# Mutating an antibody Fv against IbaG/YrbA

The target is the acid stress-induced BolA-like protein IbaG/YrbA from Pleionea mediterranea.

Target sequence: MAPEEIKQILEQAFDGADVAADGDGSHFKVRLVSETFDGLRPVKKQQMVYQVLNDHIKSGAIHALSIETYTPQEWEKASKLQLG

Starting Fv, numbered sequentially along each chain: VH: EVQLVESGGDLVKPGGSLKLSCAASGFTFSYRAMSWVRQTPDKRLEWVATILLSGSSTYYPDSVKGRFTISRDNAKNTLYLQMSSLKSEDSAMYYCARNSLFSPGTFDYWGQGTLVTVSA VL: DIVMTQSPSSLTVTAGEKVTMSCTSSQSIPENLDGNLYLTWYQQKPGQPPKVLIYWASKRDSGVPDRFTGSGSGTDFTLTISSVQAEDLAVYYCQNAGKGPLTFGGGTKLELK

In silico complex, binder last:
Amino acid sequence: MAPEEIKQILEQAFDGADVAADGDGSHFKVRLVSETFDGLRPVKKQQMVYQVLNDHIKSGAIHALSIETYTPQEWEKASKLQLG
Amino acid sequence: EVQLVESGGDLVKPGGSLKLSCAASGFTFSYRAMSWVRQTPDKRLEWVATILLSGSSTYYPDSVKGRFTISRDNAKNTLYLQMSSLKSEDSAMYYCARNSLFSPGTFDYWGQGTLVTVSA
Amino acid sequence: DIVMTQSPSSLTVTAGEKVTMSCTSSQSIPENLDGNLYLTWYQQKPGQPPKVLIYWASKRDSGVPDRFTGSGSGTDFTLTISSVQAEDLAVYYCQNAGKGPLTFGGGTKLELK
């Protein structure tokens, strides 16, 4: 499974979200920025992403998945720490 | 399809001012840090400014600090660069650039650029 | 400031040859907790803006052919093209993407015979 396929699936499921995906064909990393995460606890945000990709995880197309979810405000704070 | 379209480049005299604009489309502009990067006539690349998502945080190298101001209007999907006290060494092609989500100091999309020439 | 130095300044090769170019930083390039180095390679074809090839020193950007390989750590980095194609005619830039001020190397120009 290619990272671009994961990116497209997540973009369709999270309308308006900014999505990045990377991986080596079995281990993948995703980063999502969306206002829809506002007020949600980390476990809930993780569950939302897992639910979208569940069939591919069960089939073994995704062996490992690292998920990072941010509101735009959280992402801005994270960006200050890296760029500052 | 991501597009960044710069405008406002011109010929100006030393000490002059210009304001550059960059119209963005094809992505959620307000979720991305944005930057200006310039390419001088000798083809060297120089980072000029970065602005974070809300516009409240800005970063500059010493070469332009105090003379250039980056700003954004998220309602209009537009990035700006106000340049003042221009010098001959500011002559360059100015690119509007989008910062990467995975590597925020990386510029993952660049416009075609707008040319600024500072000459007596 | 982290100074990025590239060598050679230019290369002339025949299509199909392997090409290696060097990028050296004056200080260690920062990394995140996962060990991802904030070192980026760009390709700039004639008349075009730069385009990302490699981020995190070794990760190919989406759509970048497998013939492009980035490697290195600390202060010494390389970009390798395993079999140069005609469309690879460009200038290649490395960049410190991890510590302000963000800085670029002077570029390596790849020319084809």

All structures here are computed rather than measured, as is every judgment of whether a mutation strengthens, weakens or maintains binding.

1. The first variant combines heavy L52N, S57M and Y59D in CDR-H2. Leu52 rests against the target's helical Glu76, Ser79 and Lys80, Ser57 grazes Lys80, and Tyr59 lies on Leu83 and Gly84. Predicted affinity falls sharply, and no reliable pose emerges. Losing two hydrophobic side chains may be responsible, but the mutations cannot be separated.

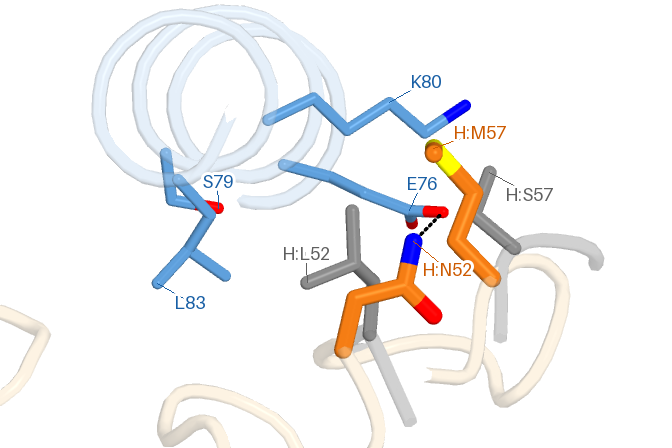
Heavy L52N and S57M beside Glu76, Ser79, Lys80 and Leu83, with old side chains gray, new ones orange and target residues blue. Here and below, any dashes link polar atoms that lie close in one sampled model; the text follows the consensus of the predictions, so the two can differ.

2. Heavy R32F replaces a CDR-H1 arginine that is salt-bridged to target Asp18. The variant is expected to be a much weaker binder and cannot be placed confidently. Phenylalanine offers the carboxylate no partner, suggesting that the charge pair is an anchor.

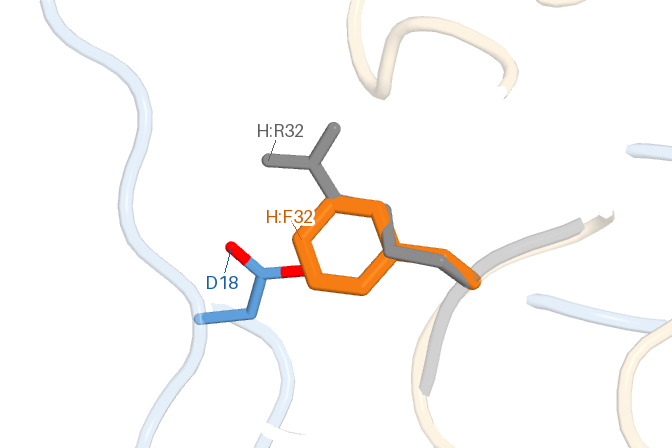
Heavy R32F and target Asp18, with the variant superimposed on the earlier pose.

3. Heavy L53N changes a leucine nestled against target Pro72, Trp75 and Glu76. The modelled interaction gets weaker. Asn53 hydrogen-bonds to the Pro72 backbone and heavy Ser56 gains a bond to Glu76, but the Trp75 contact disappears. Polar bonds apparently cannot replace nonpolar cover here.

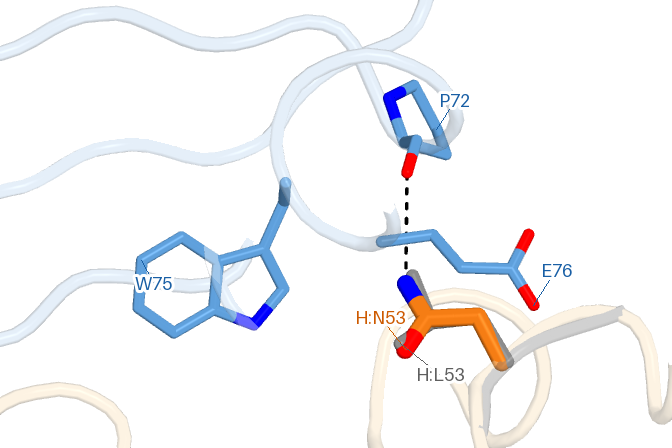
Heavy L53N with target Pro72, Trp75 and Glu76.

4. Light K59R alters a CDR-L2 lysine that forms a salt bridge with target Asp22. Predicted affinity rises, and this becomes the working design. Arginine keeps the bridge and also packs against Asp22, probably helped by its broad, flat guanidinium group.

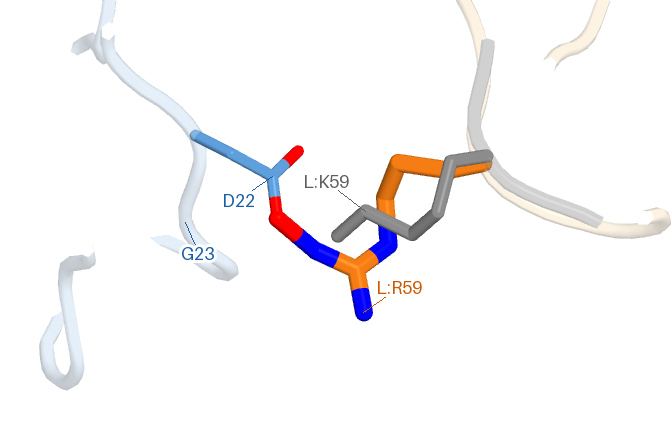
Light K59R with target Asp22 and Gly23.

5. Heavy S56N enlarges a serine that only brushes target Glu76. It is predicted to be harmless but brings no gain, and is not kept. Asparagine makes the same marginal contact.

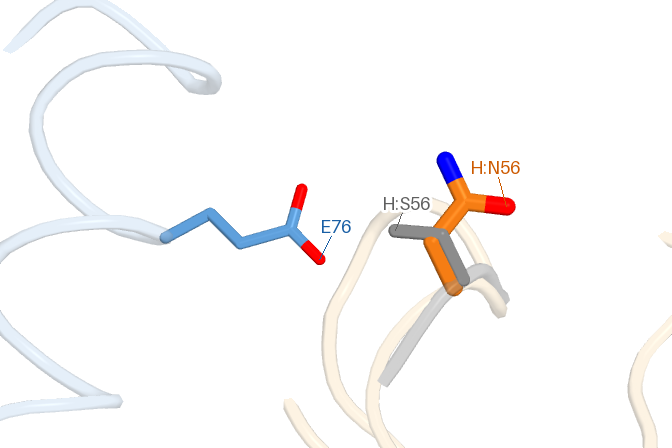
Heavy S56N beside target Glu76.

6. Heavy G105M adds a side chain where CDR-H3 just reaches target Leu83. The variant underperforms in silico. Met105 packs on Leu83, but heavy Pro104 loses its own contact there, so the added bulk may simply displace a neighbour.

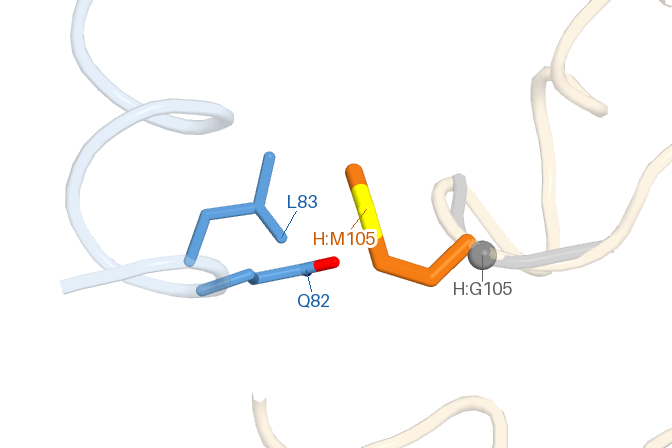
Heavy G105M with target Gln82 and Leu83.

7. Heavy G55E, S57D and L101I come together. Gly55 and Ser57 skim target Glu76 and Lys80, respectively, while Leu101 in CDR-H3 packs against Asp18, Val19, Ala20, Arg31, Val33 and Trp75. The modelled interaction gets far weaker. Glu55 finds no steady partner, Asp57 pairs with Lys80 but sits near the like-charged Glu76, and Ile101 loses Val19 and Val33. Heavy Ser54 also loses a hydrogen bond to Glu76. Repulsion and poorer packing could both contribute.

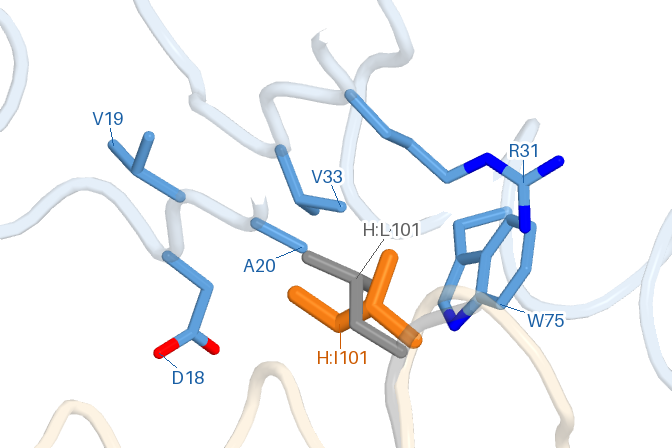
Heavy L101I among target Asp18, Val19, Ala20, Arg31, Val33 and Trp75.

8. Next are heavy L52E and S54T with light G100R. Leu52 lies along the target helix, Ser54 hydrogen-bonds to target Glu76 through backbone and side chain, and light Gly100 has no steady contact. The set is predicted to be very harmful, leaving no dependable pose. A carboxylate near Glu76 is one suspect, though no mutation is tested alone.

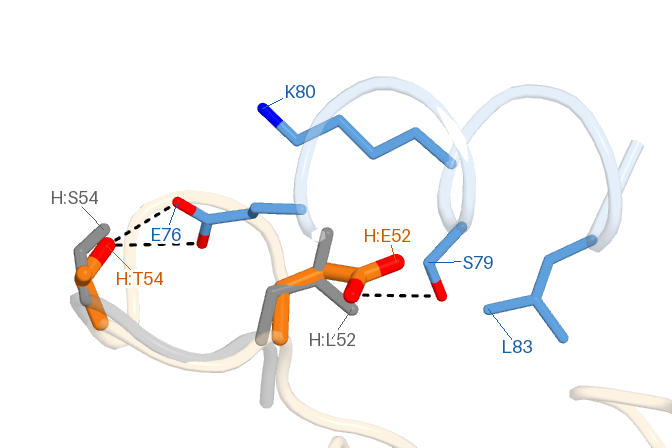
Heavy L52E and S54T with target Glu76, Ser79, Lys80 and Leu83.

9. This variant carries heavy S57V, L101D and F102W. Ser57 is at the fringe by target Lys80, Leu101 bridges the target's strands and Trp75, and Phe102 covers Ala20 to Asp22 and Lys29 to Arg31. Predicted affinity drops steeply, and the pose is uncertain. Aspartate in a greasy site beside target Asp18 may be costly, and tryptophan may be too large.

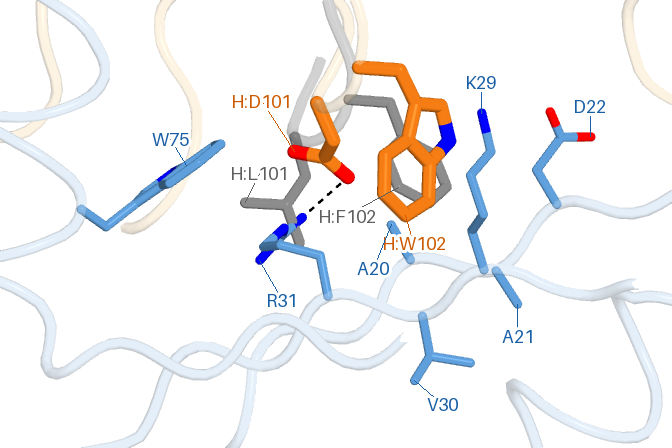
Heavy F102W and L101D with target Ala20, Ala21, Asp22, Lys29, Val30, Arg31 and Trp75.

10. Heavy F102L trades that same ring on the target's strands for a smaller aliphatic group. The variant outperforms the working design in silico and replaces it. Leu102 packs only on target Ala20 but gains a backbone hydrogen bond to Arg31. Perhaps the smaller side chain lets the loop settle closer, as the reduced packing would not explain the gain.

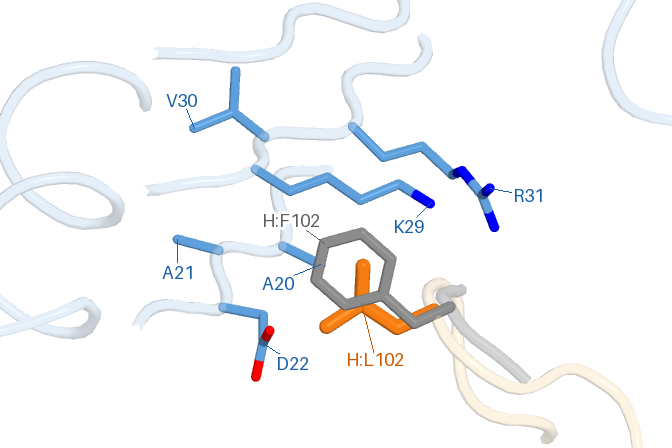
Heavy F102L with target Ala20, Ala21, Asp22, Lys29, Val30 and Arg31.

11. Heavy Y31F, L53E and L101R change three well-packed residues. Tyr31 touches target Asp18, Val33, Ser34, Glu35 and Pro72 and hydrogen-bonds to the Glu35 backbone, while Leu53 and Leu101 both contact Trp75. A much weaker binder is expected. Phe31 retains only Asp18 and Glu53 hardly reaches Trp75, although Arg101 keeps most of the leucine's contacts and forms a salt bridge with Asp18. The losses plausibly outweigh that bridge and some new contacts at target Gln82 and Leu83.

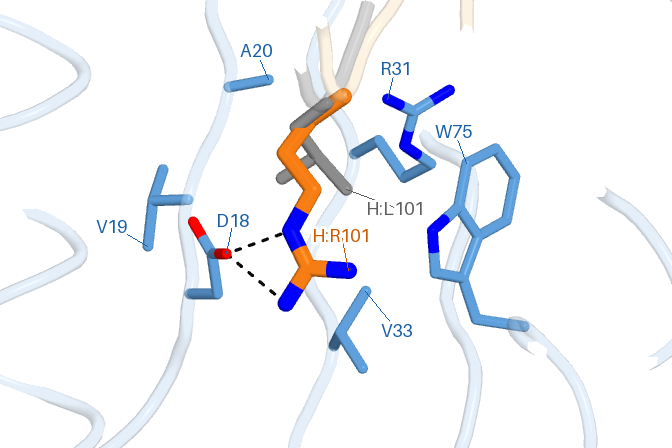
Heavy L101R among target Asp18, Val19, Ala20, Arg31, Val33 and Trp75.

12. Heavy Y31D alone replaces the tyrosine lying between target Asp18, Glu35 and Pro72. It is predicted to be severely harmful. The Fv adopts a different pose, in which Asp31 has no lasting contact. A short acid probably cannot fill the ring's place and is unwelcome among the target's carboxylates.

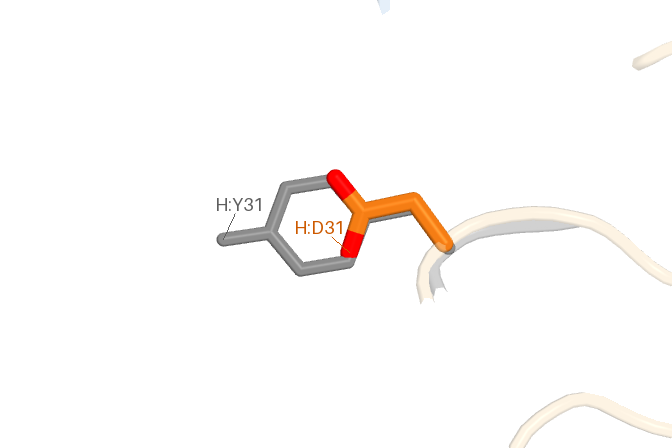
Heavy Y31D, with the earlier binder superimposed on the variant's pose and no target residue near enough to draw.

13. Heavy Y31E is combined with heavy G55D and light Y38V. Besides Tyr31's patch, this involves only glancing contacts, Gly55 with target Glu76 and Tyr38 with Gln82. The variant underperforms badly in silico. In an altered pose, Glu31 pairs with target Lys7 near the like-charged Glu4, Asp55 has no steady partner, and Val38 still grazes Gln82. Given the previous variant, losing Tyr31 could be explanation enough.

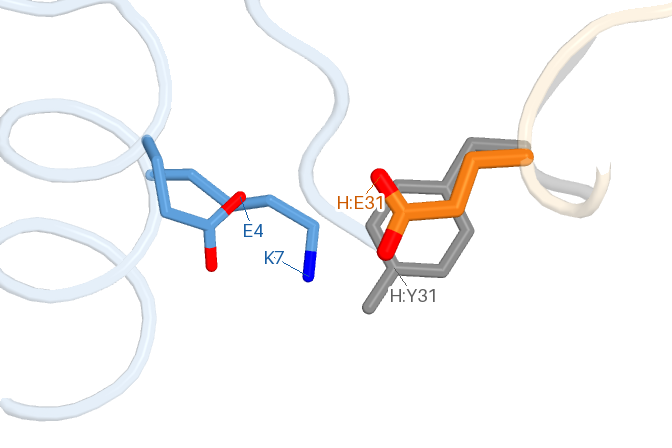
Heavy Y31E with target Glu4 and Lys7, the earlier binder superimposed on the variant's pose.

14. Heavy S56A removes the hydroxyl from the serine at the edge of target Glu76. Predicted affinity holds level, and the working design stays. Alanine grazes Glu76 too, so the hydroxyl seems dispensable.

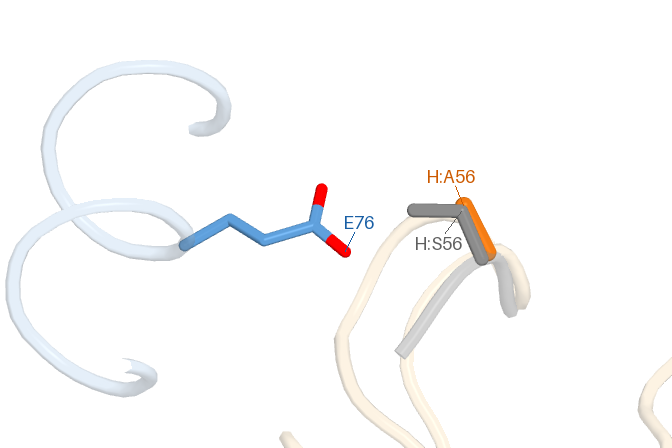
Heavy S56A beside target Glu76.

15. Light E31K reverses the charge of a CDR-L1 residue with no steady target contact. The modelled interaction is essentially unchanged, and the mutation is dropped. Lysine finds no partner either, which presumably makes the charge unimportant.

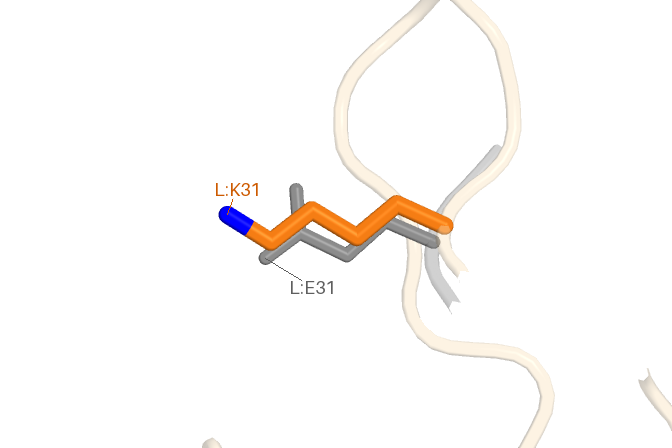
Light E31K, with no target residue near enough to draw.

16. Heavy G55I puts a branched side chain on the CDR-H2 glycine that skims target Glu76. A weaker binder is expected. Ile55 makes no steady contact, while heavy Ser57 gains hydrogen bonds to target Glu76 and Lys80. The contacts do not explain the decline; the loop may need a backbone shape that glycine adopts more easily.

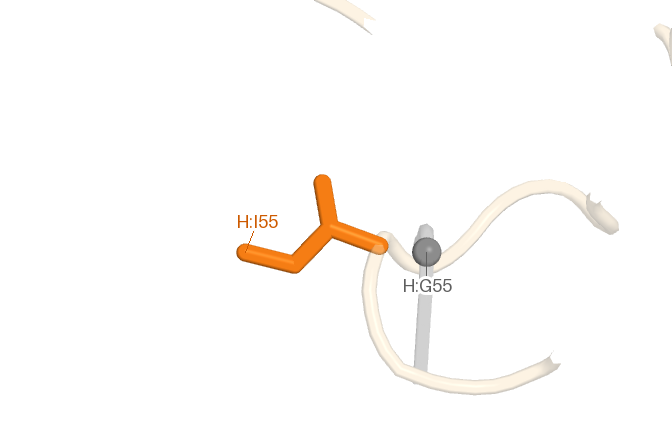
Heavy G55I, with no target residue near enough to draw.

17. Heavy A33V and P104V are combined with light G100L. Pro104 packs against target Trp75, Gln82 and Leu83, whereas Ala33 and Gly100 have no steady contacts. The combination is predicted to be helpful and becomes the working design. Val104 keeps proline's contacts and adds target Ser79, heavy Val33 brushes Ser79, and light Leu100 packs on Leu83. Heavy Leu52 loses Ser79 and heavy Tyr59 loses Gly84. Fuller nonpolar packing around the helix is a likely reason, but no single mutation can be credited.

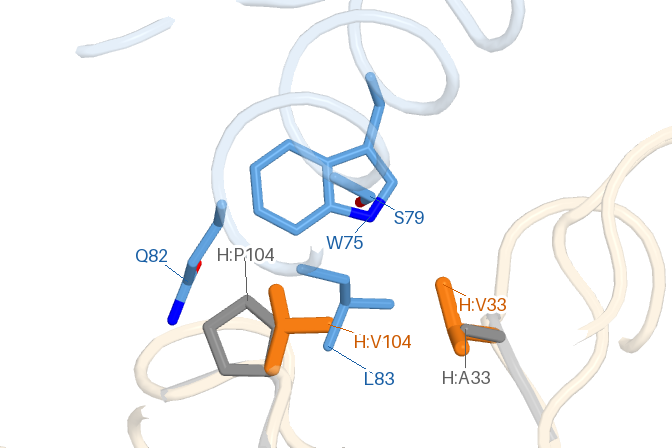
Heavy P104V and A33V with target Trp75, Ser79, Gln82 and Leu83.

The best design carries heavy A33V, F102L and P104V with light K59R and G100L. It has a confidently modelled interface and is expected to be a much stronger binder than the start.

Final sequence: VH: EVQLVESGGDLVKPGGSLKLSCAASGFTFSYRVMSWVRQTPDKRLEWVATILLSGSSTYYPDSVKGRFTISRDNAKNTLYLQMSSLKSEDSAMYYCARNSLLSVGTFDYWGQGTLVTVSA VL: DIVMTQSPSSLTVTAGEKVTMSCTSSQSIPENLDGNLYLTWYQQKPGQPPKVLIYWASRRDSGVPDRFTGSGSGTDFTLTISSVQAEDLAVYYCQNAGKLPLTFGGGTKLELK

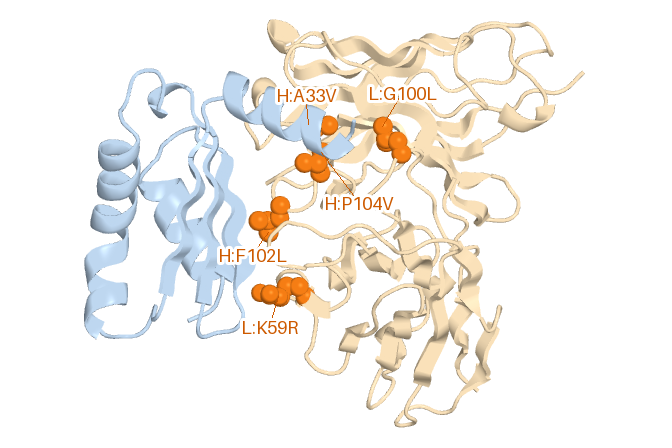
The final complex, with the target pale blue, the binder pale orange and side chains that differ from the start as orange spheres.

For this target, the predictions favor arginine at heavy 32 and light 59, facing target Asp18 and Asp22, and tyrosine at heavy 31, spanning the patch from Asp18 to Pro72. They favor leucine at heavy 53 against Pro72 and Trp75, and leucine over phenylalanine at heavy 102 on the strands. Heavy Leu52, Ser54, Tyr59 and Leu101 look worth retaining, although they change only in combinations. Around target Ser79 and Leu83, aliphatic side chains at heavy 33, heavy 104 and light 100 are favored as a set.

The predictions argue against large replacements for heavy Gly55 and Gly105, and against trading nonpolar packing for polar contacts. Acids facing this already acidic surface are best avoided, since every variant that adds one fares much worse in silico, though only heavy Y31D is tested alone. Heavy 56 and light 31 tolerate the changes tried but offer no predicted gain.